# Reading a nanobody interface, substitution by substitution

The target is a bacterial DUF4258 domain-containing protein, possibly a single domain of it: MGSPEYVLTQHAREVLEKRGIPLEWIERALAFPETVEKDRVDPSLEHRLVRIPERGKVLRVVVNPKPHPMRVVTVFLDQRVVL

The starting design is a nanobody (VHH): QVQLVESGGGLVQAGGSLRLSCAASGYISSIYAMGWYRQAPGKERELVAGILLSVSRTYYADSVKGRFTISRDNAKNTVYLQMNSLKPEDTAVYYCAAFRLRSPSDAYWGQGTQVTVSS

The two are predicted to dock like this:
Amino acid sequence: MGSPEYVLTQHAREVLEKRGIPLEWIERALAFPETVEKDRVDPSLEHRLVRIPERGKVLRVVVNPKPHPMRVVTVFLDQRVVL
Amino acid sequence: QVQLVESGGGLVQAGGSLRLSCAASGYISSIYAMGWYRQAPGKERELVAGILLSVSRTYYADSVKGRFTISRDNAKNTVYLQMNSLKPEDTAVYYCAAFRLRSPSDAYWGQGTQVTVSS
């Protein structure tokens, strides 16, 4: 196994555990996002969005793509977005 | 910088099978993931199946789970889509795509291969 391309912050890991978000969904959003948006406040961050049919919601993964490894800052299921 | 060449499309009767191939060449060390997308006339392009190259983790659209299998030949830098139990609604142009983790919006795309499933 080579060097990781991304890591989750402590906060992001805690969110995955509390919300029951499988890592597979995070990886799907990182690799195959349906939409990529810039963060409105922090220009170092972007949001990668993917539909999660199992929950009827959109997963929003907030990442900082600049560092090596790339950092997943937080995640959540967003009911306000329709893709 | 990365070229993708699809093959394997064609006309098949419902219930039949096809195997699509996508050969990648060029600067392939930058590619994090590859996927198959499809687009029927008047529809949006949708992800059918995807694979993360380093760990071989796979993803499928619900409409194809159990019928389609994505796989990779590490030695040939080729990704396959085995399509079984084909239905008329699978009719579409199928595209191979390759993605870099840091810039997924700048994906590389093949030219597409037509799959037509007759009833």

Every structure and outcome here is a computational prediction, judged at the binding interface rather than measured. Residues are numbered sequentially along each chain, not by an antibody scheme.

The nanobody gathers A33 (CDR1), L47 (framework) and F99 (CDR3) around the target's loop residue F32, while its Y32 lies against target E5 and A31. CDR2 faces a helix carrying target E24, E27 and R28. CDR3 reaches target L30, P33, R48, M70 and the loop from P65 to H68. Each round makes substitutions in the nanobody and compares the result with the parent, the best design so far.

1. L101D and P104Y, both in CDR3, give a far poorer predicted binder. In the parent, L101 packs against target E5, L30 and M70, and P104 against target P33 and R48. The variant has no reliable pose. A carboxylate beside E5 and a bulky ring replacing proline are both plausible causes.

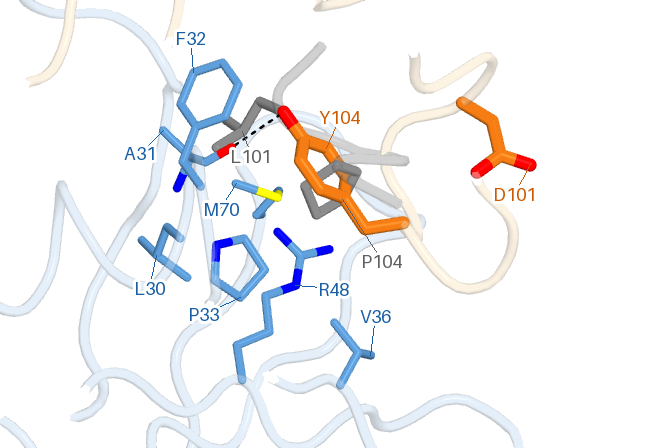
L101D and P104Y near target L30, P33, R48 and M70, with old side chains gray, new ones orange and target residues blue. These views use one predicted model apiece and draw its polar contacts as dashes; a bond that most other predictions lack is treated as absent in the text.

2. With Y59R in CDR2 and R102Q in CDR3, the design is a much poorer predicted binder. Y59 lies along the target helix and hydrogen-bonds to its E27, while R102 hydrogen-bonds to the target's P65–H68 loop. The variant cannot be placed with confidence, and the two effects cannot be separated.

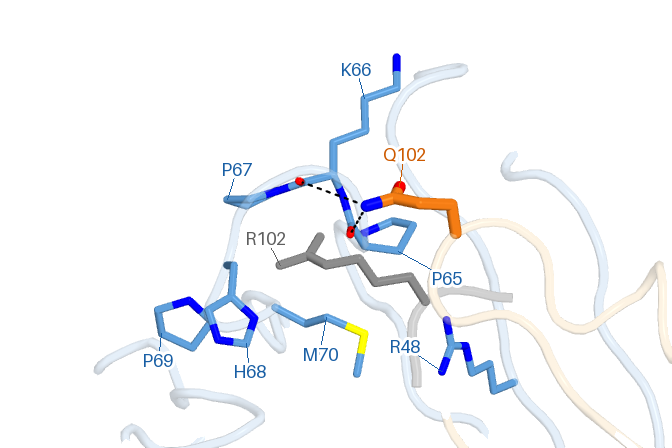
R102Q beside target P65, K66, P67 and H68.

3. R57Y in CDR2 makes a far poorer predicted binder. R57 forms a salt bridge with target E27, which uncharged tyrosine cannot reproduce. No dependable pose emerges, and since this substitution stands alone, the charge pair appears important.

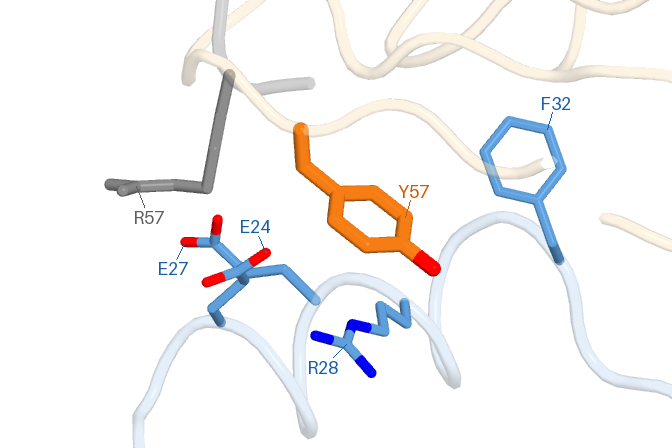
R57Y near target E24, E27 and R28.

4. The CDR3 pair L101V and R102S yields a much poorer predicted binder, with no trustworthy pose. Both side chains are shortened, probably withdrawing leucine's reach toward target L30 and arginine's toward the target's P65–H68 loop.

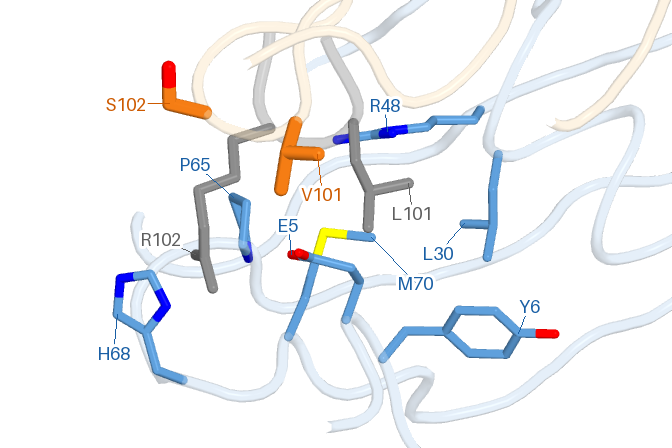
L101V and R102S laid onto the parent's pose, near target L30, P65, H68 and M70.

5. Y32F in CDR1 and S105L in CDR3 produce a better predicted binder, which becomes the parent. Without its hydroxyl, the nanobody's ring keeps target E5 and A31 and adds Y6 and L30. L105 packs against target V36, which serine only grazes. Nearby, R102 gains target M70 but loses its bond to the K66 backbone. Both substitutions plausibly improve nonpolar packing, and neither can take sole credit.

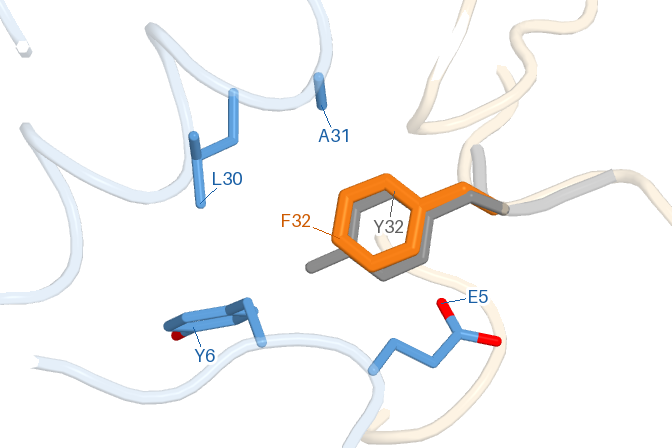
Y32F among target E5, Y6, L30 and A31.

6. Combining V55S in CDR2 with F99K in CDR3 gives a better predicted binder, and both are carried forward. Neither valine nor serine at 55 makes steady contact here. K99 rests against target F32 as the phenylalanine does, something lysine's long hydrocarbon stem allows, and framework Y37 now meets that ring too. These contacts do not reveal which substitution helps.

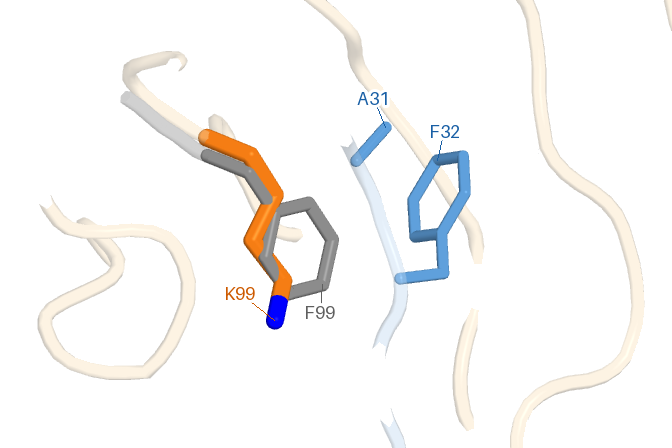
F99K beside target A31 and F32.

7. K99R and L101D in CDR3 make a far poorer predicted binder. The parent's K99 packs against target F32, and its L101 against target E5 and M70, but the variant finds no convincing pose. Aspartate at 101 is shared with round 1, which casts suspicion on it without clearing arginine.

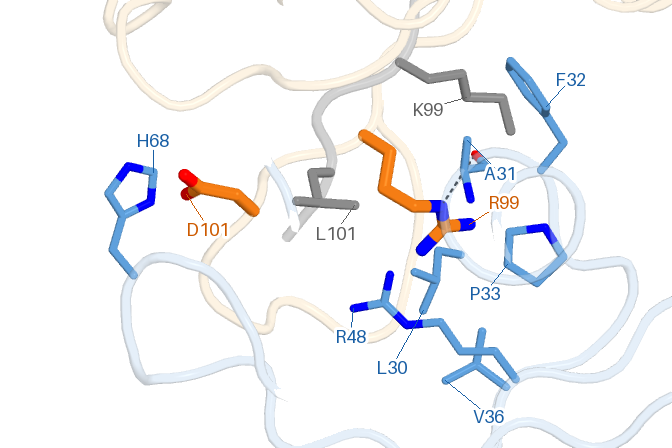
K99R and L101D near target L30, F32 and R48.

8. G50N and S55N in CDR2 result in a much poorer predicted binder. N50 presses on target F32, which glycine hardly reaches, and N55 gains a hydrogen bond to target E27. Meanwhile L52 picks up the target's ring, and framework Y37 and L47 lose it. A side chain at 50 may crowd out these framework partners, so a new contact need not be a gain.

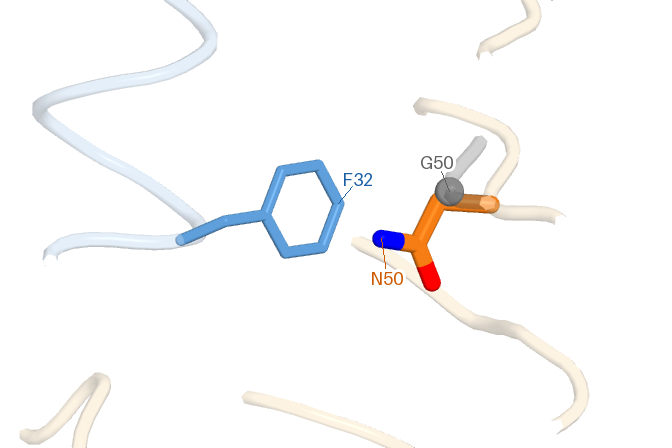
G50N next to target F32.

9. L52V in CDR2 gives a better predicted binder and is kept in the parent. Valine packs against target E27 just as leucine does, but its neighbors shift. S55 now hydrogen-bonds to that glutamate, R57 reaches target L23, and the nanobody's F32 touches target L30, while Y37 and Y59 leave target F32. The smaller side chain probably lets CDR2 settle more comfortably against the helix.

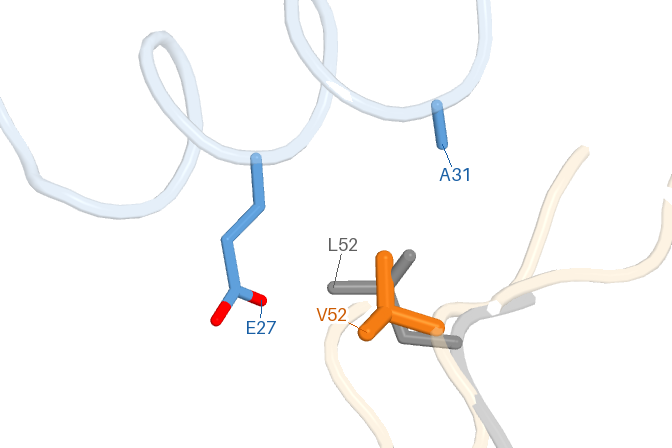
L52V beside target E27 and A31.

10. With M34I in CDR1 and R102H in CDR3, predicted binding is about the same, and the parent stays. Either residue at 34 only brushes target F32. H102 keeps a hydrogen bond to the target's P65 backbone and packs against its P65 and M70, but loses arginine's bonds to target P67 and H68. Those bonds appear dispensable here.

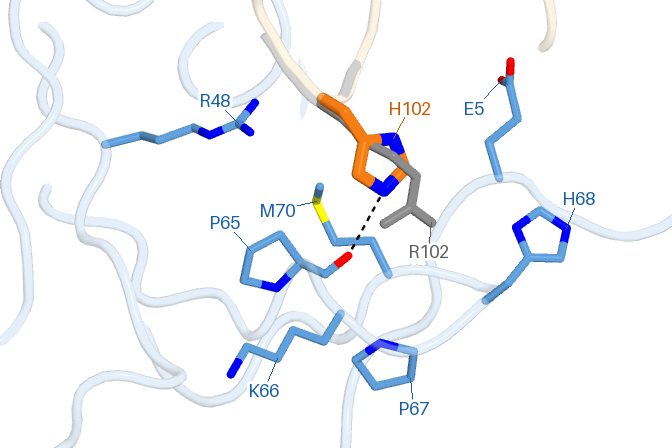
R102H near target P65, P67, H68 and M70.

11. The CDR2 pair G50L and R57Y is a far poorer predicted binder. L50 gains contact with target F32, and Y57 lies against target L23, E24 and E27, but the salt bridge to E27 is gone. This agrees with round 3, suggesting that packing cannot replace the charge, though bulk at 50 may add to the cost.

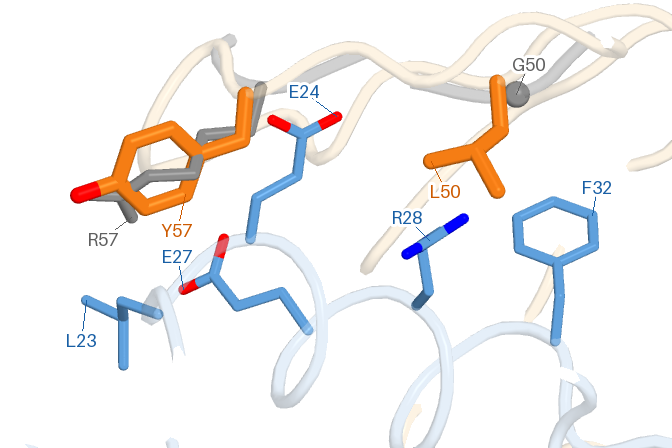
G50L and R57Y near target L23, E24, E27 and F32.

12. K99F and L101I in CDR3 give a poorer predicted binder. Position 99 contacts target F32 either way. I101 keeps the backbone hydrogen bond to target R48 and the packing on E5 and M70, but trades target L30 for Y6. Isoleucine's earlier branching may fit less well, or the loss of lysine may be responsible.

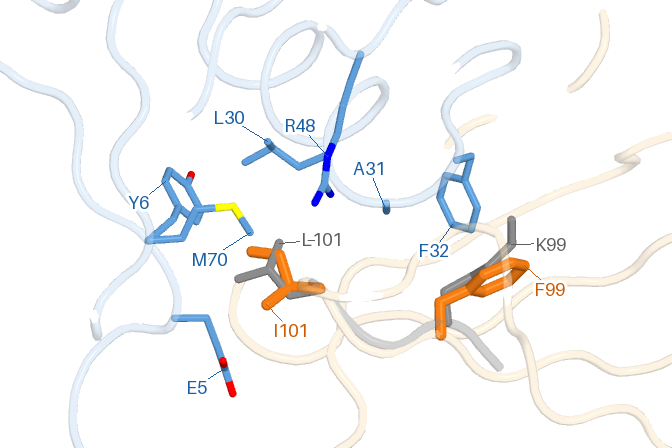
K99F and L101I near target Y6, L30, F32 and M70.

13. L101V and R102S, now made in the current parent's CDR3, yield a poorer predicted binder. This time there is a pose to read. V101 no longer reaches target L30. S102 gives up the target's P65–H68 loop and M70, making only a backbone hydrogen bond to target R48. Both residues seem too short for these surfaces, though their shares of the loss are unknown.

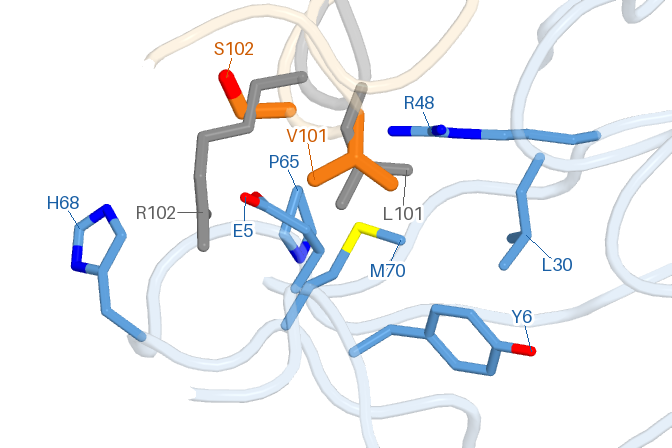
L101V and R102S near target L30, R48, P65 and M70.

14. S54Q in CDR2 leaves predicted binding essentially unchanged and is not kept. Serine has no steady partner, whereas glutamine reaches the backbone of target S3. A hydrogen bond so near the target's N-terminus, where the chain is likely mobile and solvated, may be worth little.

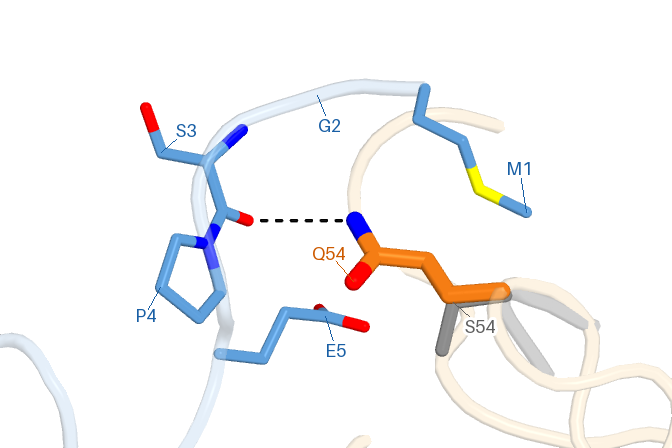
S54Q beside the target's N-terminal residues M1 to E5.

15. S55D in CDR2 makes a much poorer predicted binder. Serine's hydrogen bond to target E27 gives way to a negative charge beside that glutamate. The nanobody's R57 also loses target E24, and its F32 loses target L30. Repulsion between the carboxylates is the likely cause.

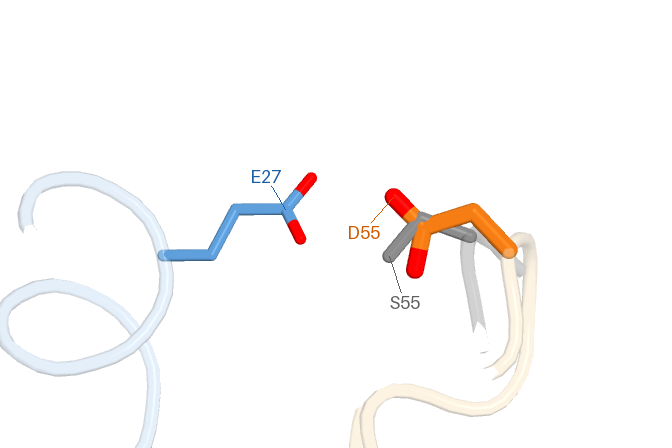
S55D next to target E27.

16. G35P in CDR1 with Y59D in CDR2 is a poorer predicted binder. P35 packs against target F32, which glycine scarcely touches, and D59 adds a salt bridge to target R28 while keeping tyrosine's contact with it. The contacts do not explain the decline, though proline may strain the nanobody's backbone.

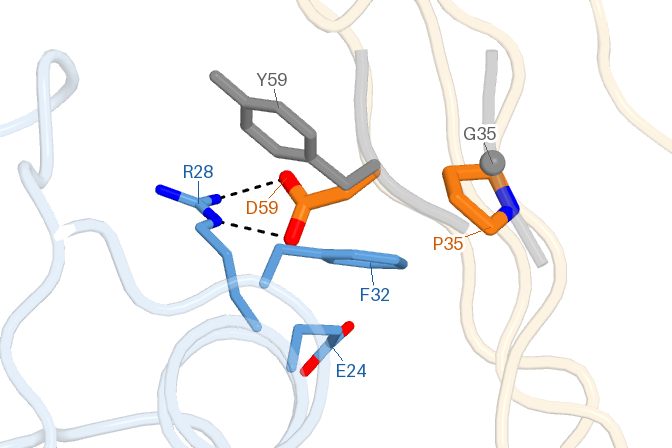
G35P and Y59D near target E24, R28 and F32.

17. At the same two positions, G35N and Y59N give a far poorer predicted binder. Both asparagines touch target F32, and N59 hydrogen-bonds to target R28, but K99 loses its hold on the ring. Polar amides may be poor company for this aromatic side chain, and N35 may displace the lysine.

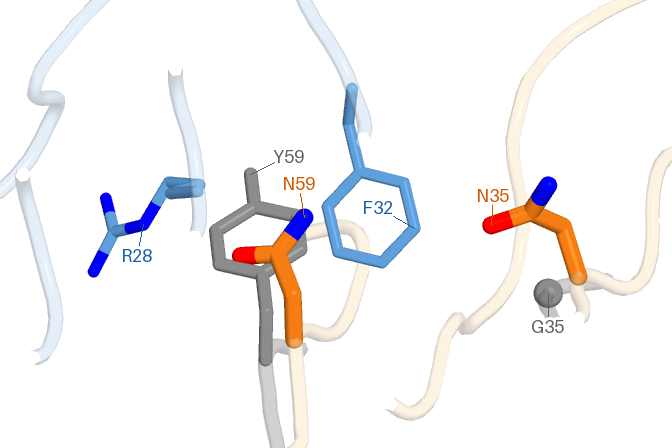
G35N and Y59N beside target R28 and F32.

18. R102Q in CDR3 is neither a better nor a poorer predicted binder, so arginine stays. Glutamine keeps the hydrogen bond to the target's P65 backbone and drops the contacts with target P67, H68 and M70. Histidine keeps that same bond and serine does not, so it may be the one that matters. This also points toward Y59R as the trouble in round 2, although that parent differs.

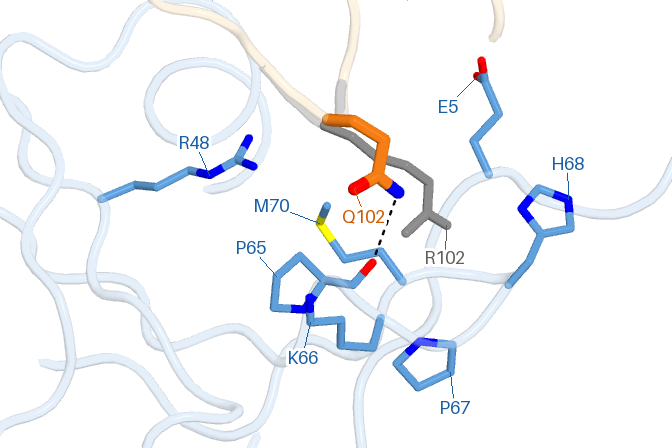
R102Q near target P65, P67, H68 and M70.

19. L105Y in CDR3 produces a poorer predicted binder. Leucine packs against target P33 and V36. Tyrosine keeps V36, hydrogen-bonds to its backbone and reaches target T35, but leaves P33. A compact aliphatic side chain seems to suit this patch better than a long ring.

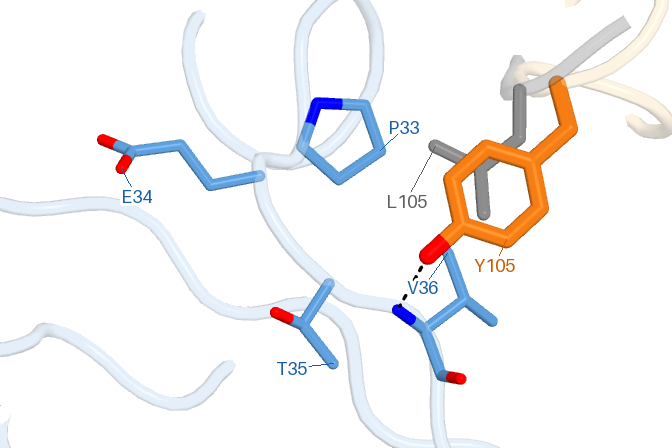
L105Y beside target P33, T35 and V36.

The best design comes from round 9 and carries Y32F, L52V, V55S, F99K and S105L. It is a far better predicted binder than the start, with a confidently modelled interface that also includes a salt bridge from framework K65 to target E54.

Its sequence is: QVQLVESGGGLVQAGGSLRLSCAASGYISSIFAMGWYRQAPGKERELVAGIVLSSSRTYYADSVKGRFTISRDNAKNTVYLQMNSLKPEDTAVYYCAAKRLRSPLDAYWGQGTQVTVSS

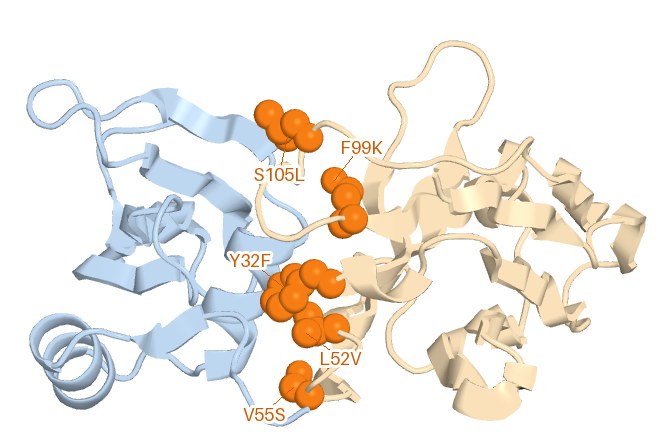
The final complex, with the target pale blue, the nanobody pale orange and side chains that differ from the start as orange spheres.

What does this target want? At its helix, the predictions favor surrounding target E27 with arginine at nanobody position 57, serine at 55 and a compact valine at 52. They disfavor an acid at 55 or tyrosine in place of that arginine. The design they favor cradles target F32 with A33, L47 and K99, and lays Y59 against target R28. Glycines at 35 and 50 look safest, although replacements there are tested only in pairs.

On the target's nonpolar patches, the predictions favor phenylalanine at 32 against target Y6, L30 and A31, leucine at 101 against target L30 and M70, and P104 with leucine rather than tyrosine at 105 over target P33 and V36. Every variant that replaces L101 fares worse, though always alongside another substitution. Position 102 is more tolerant, accepting arginine, histidine or glutamine, each able to hydrogen-bond to the target's P65 backbone. Throughout, the predictions favor matched charge and a comfortable fit over simply adding contacts.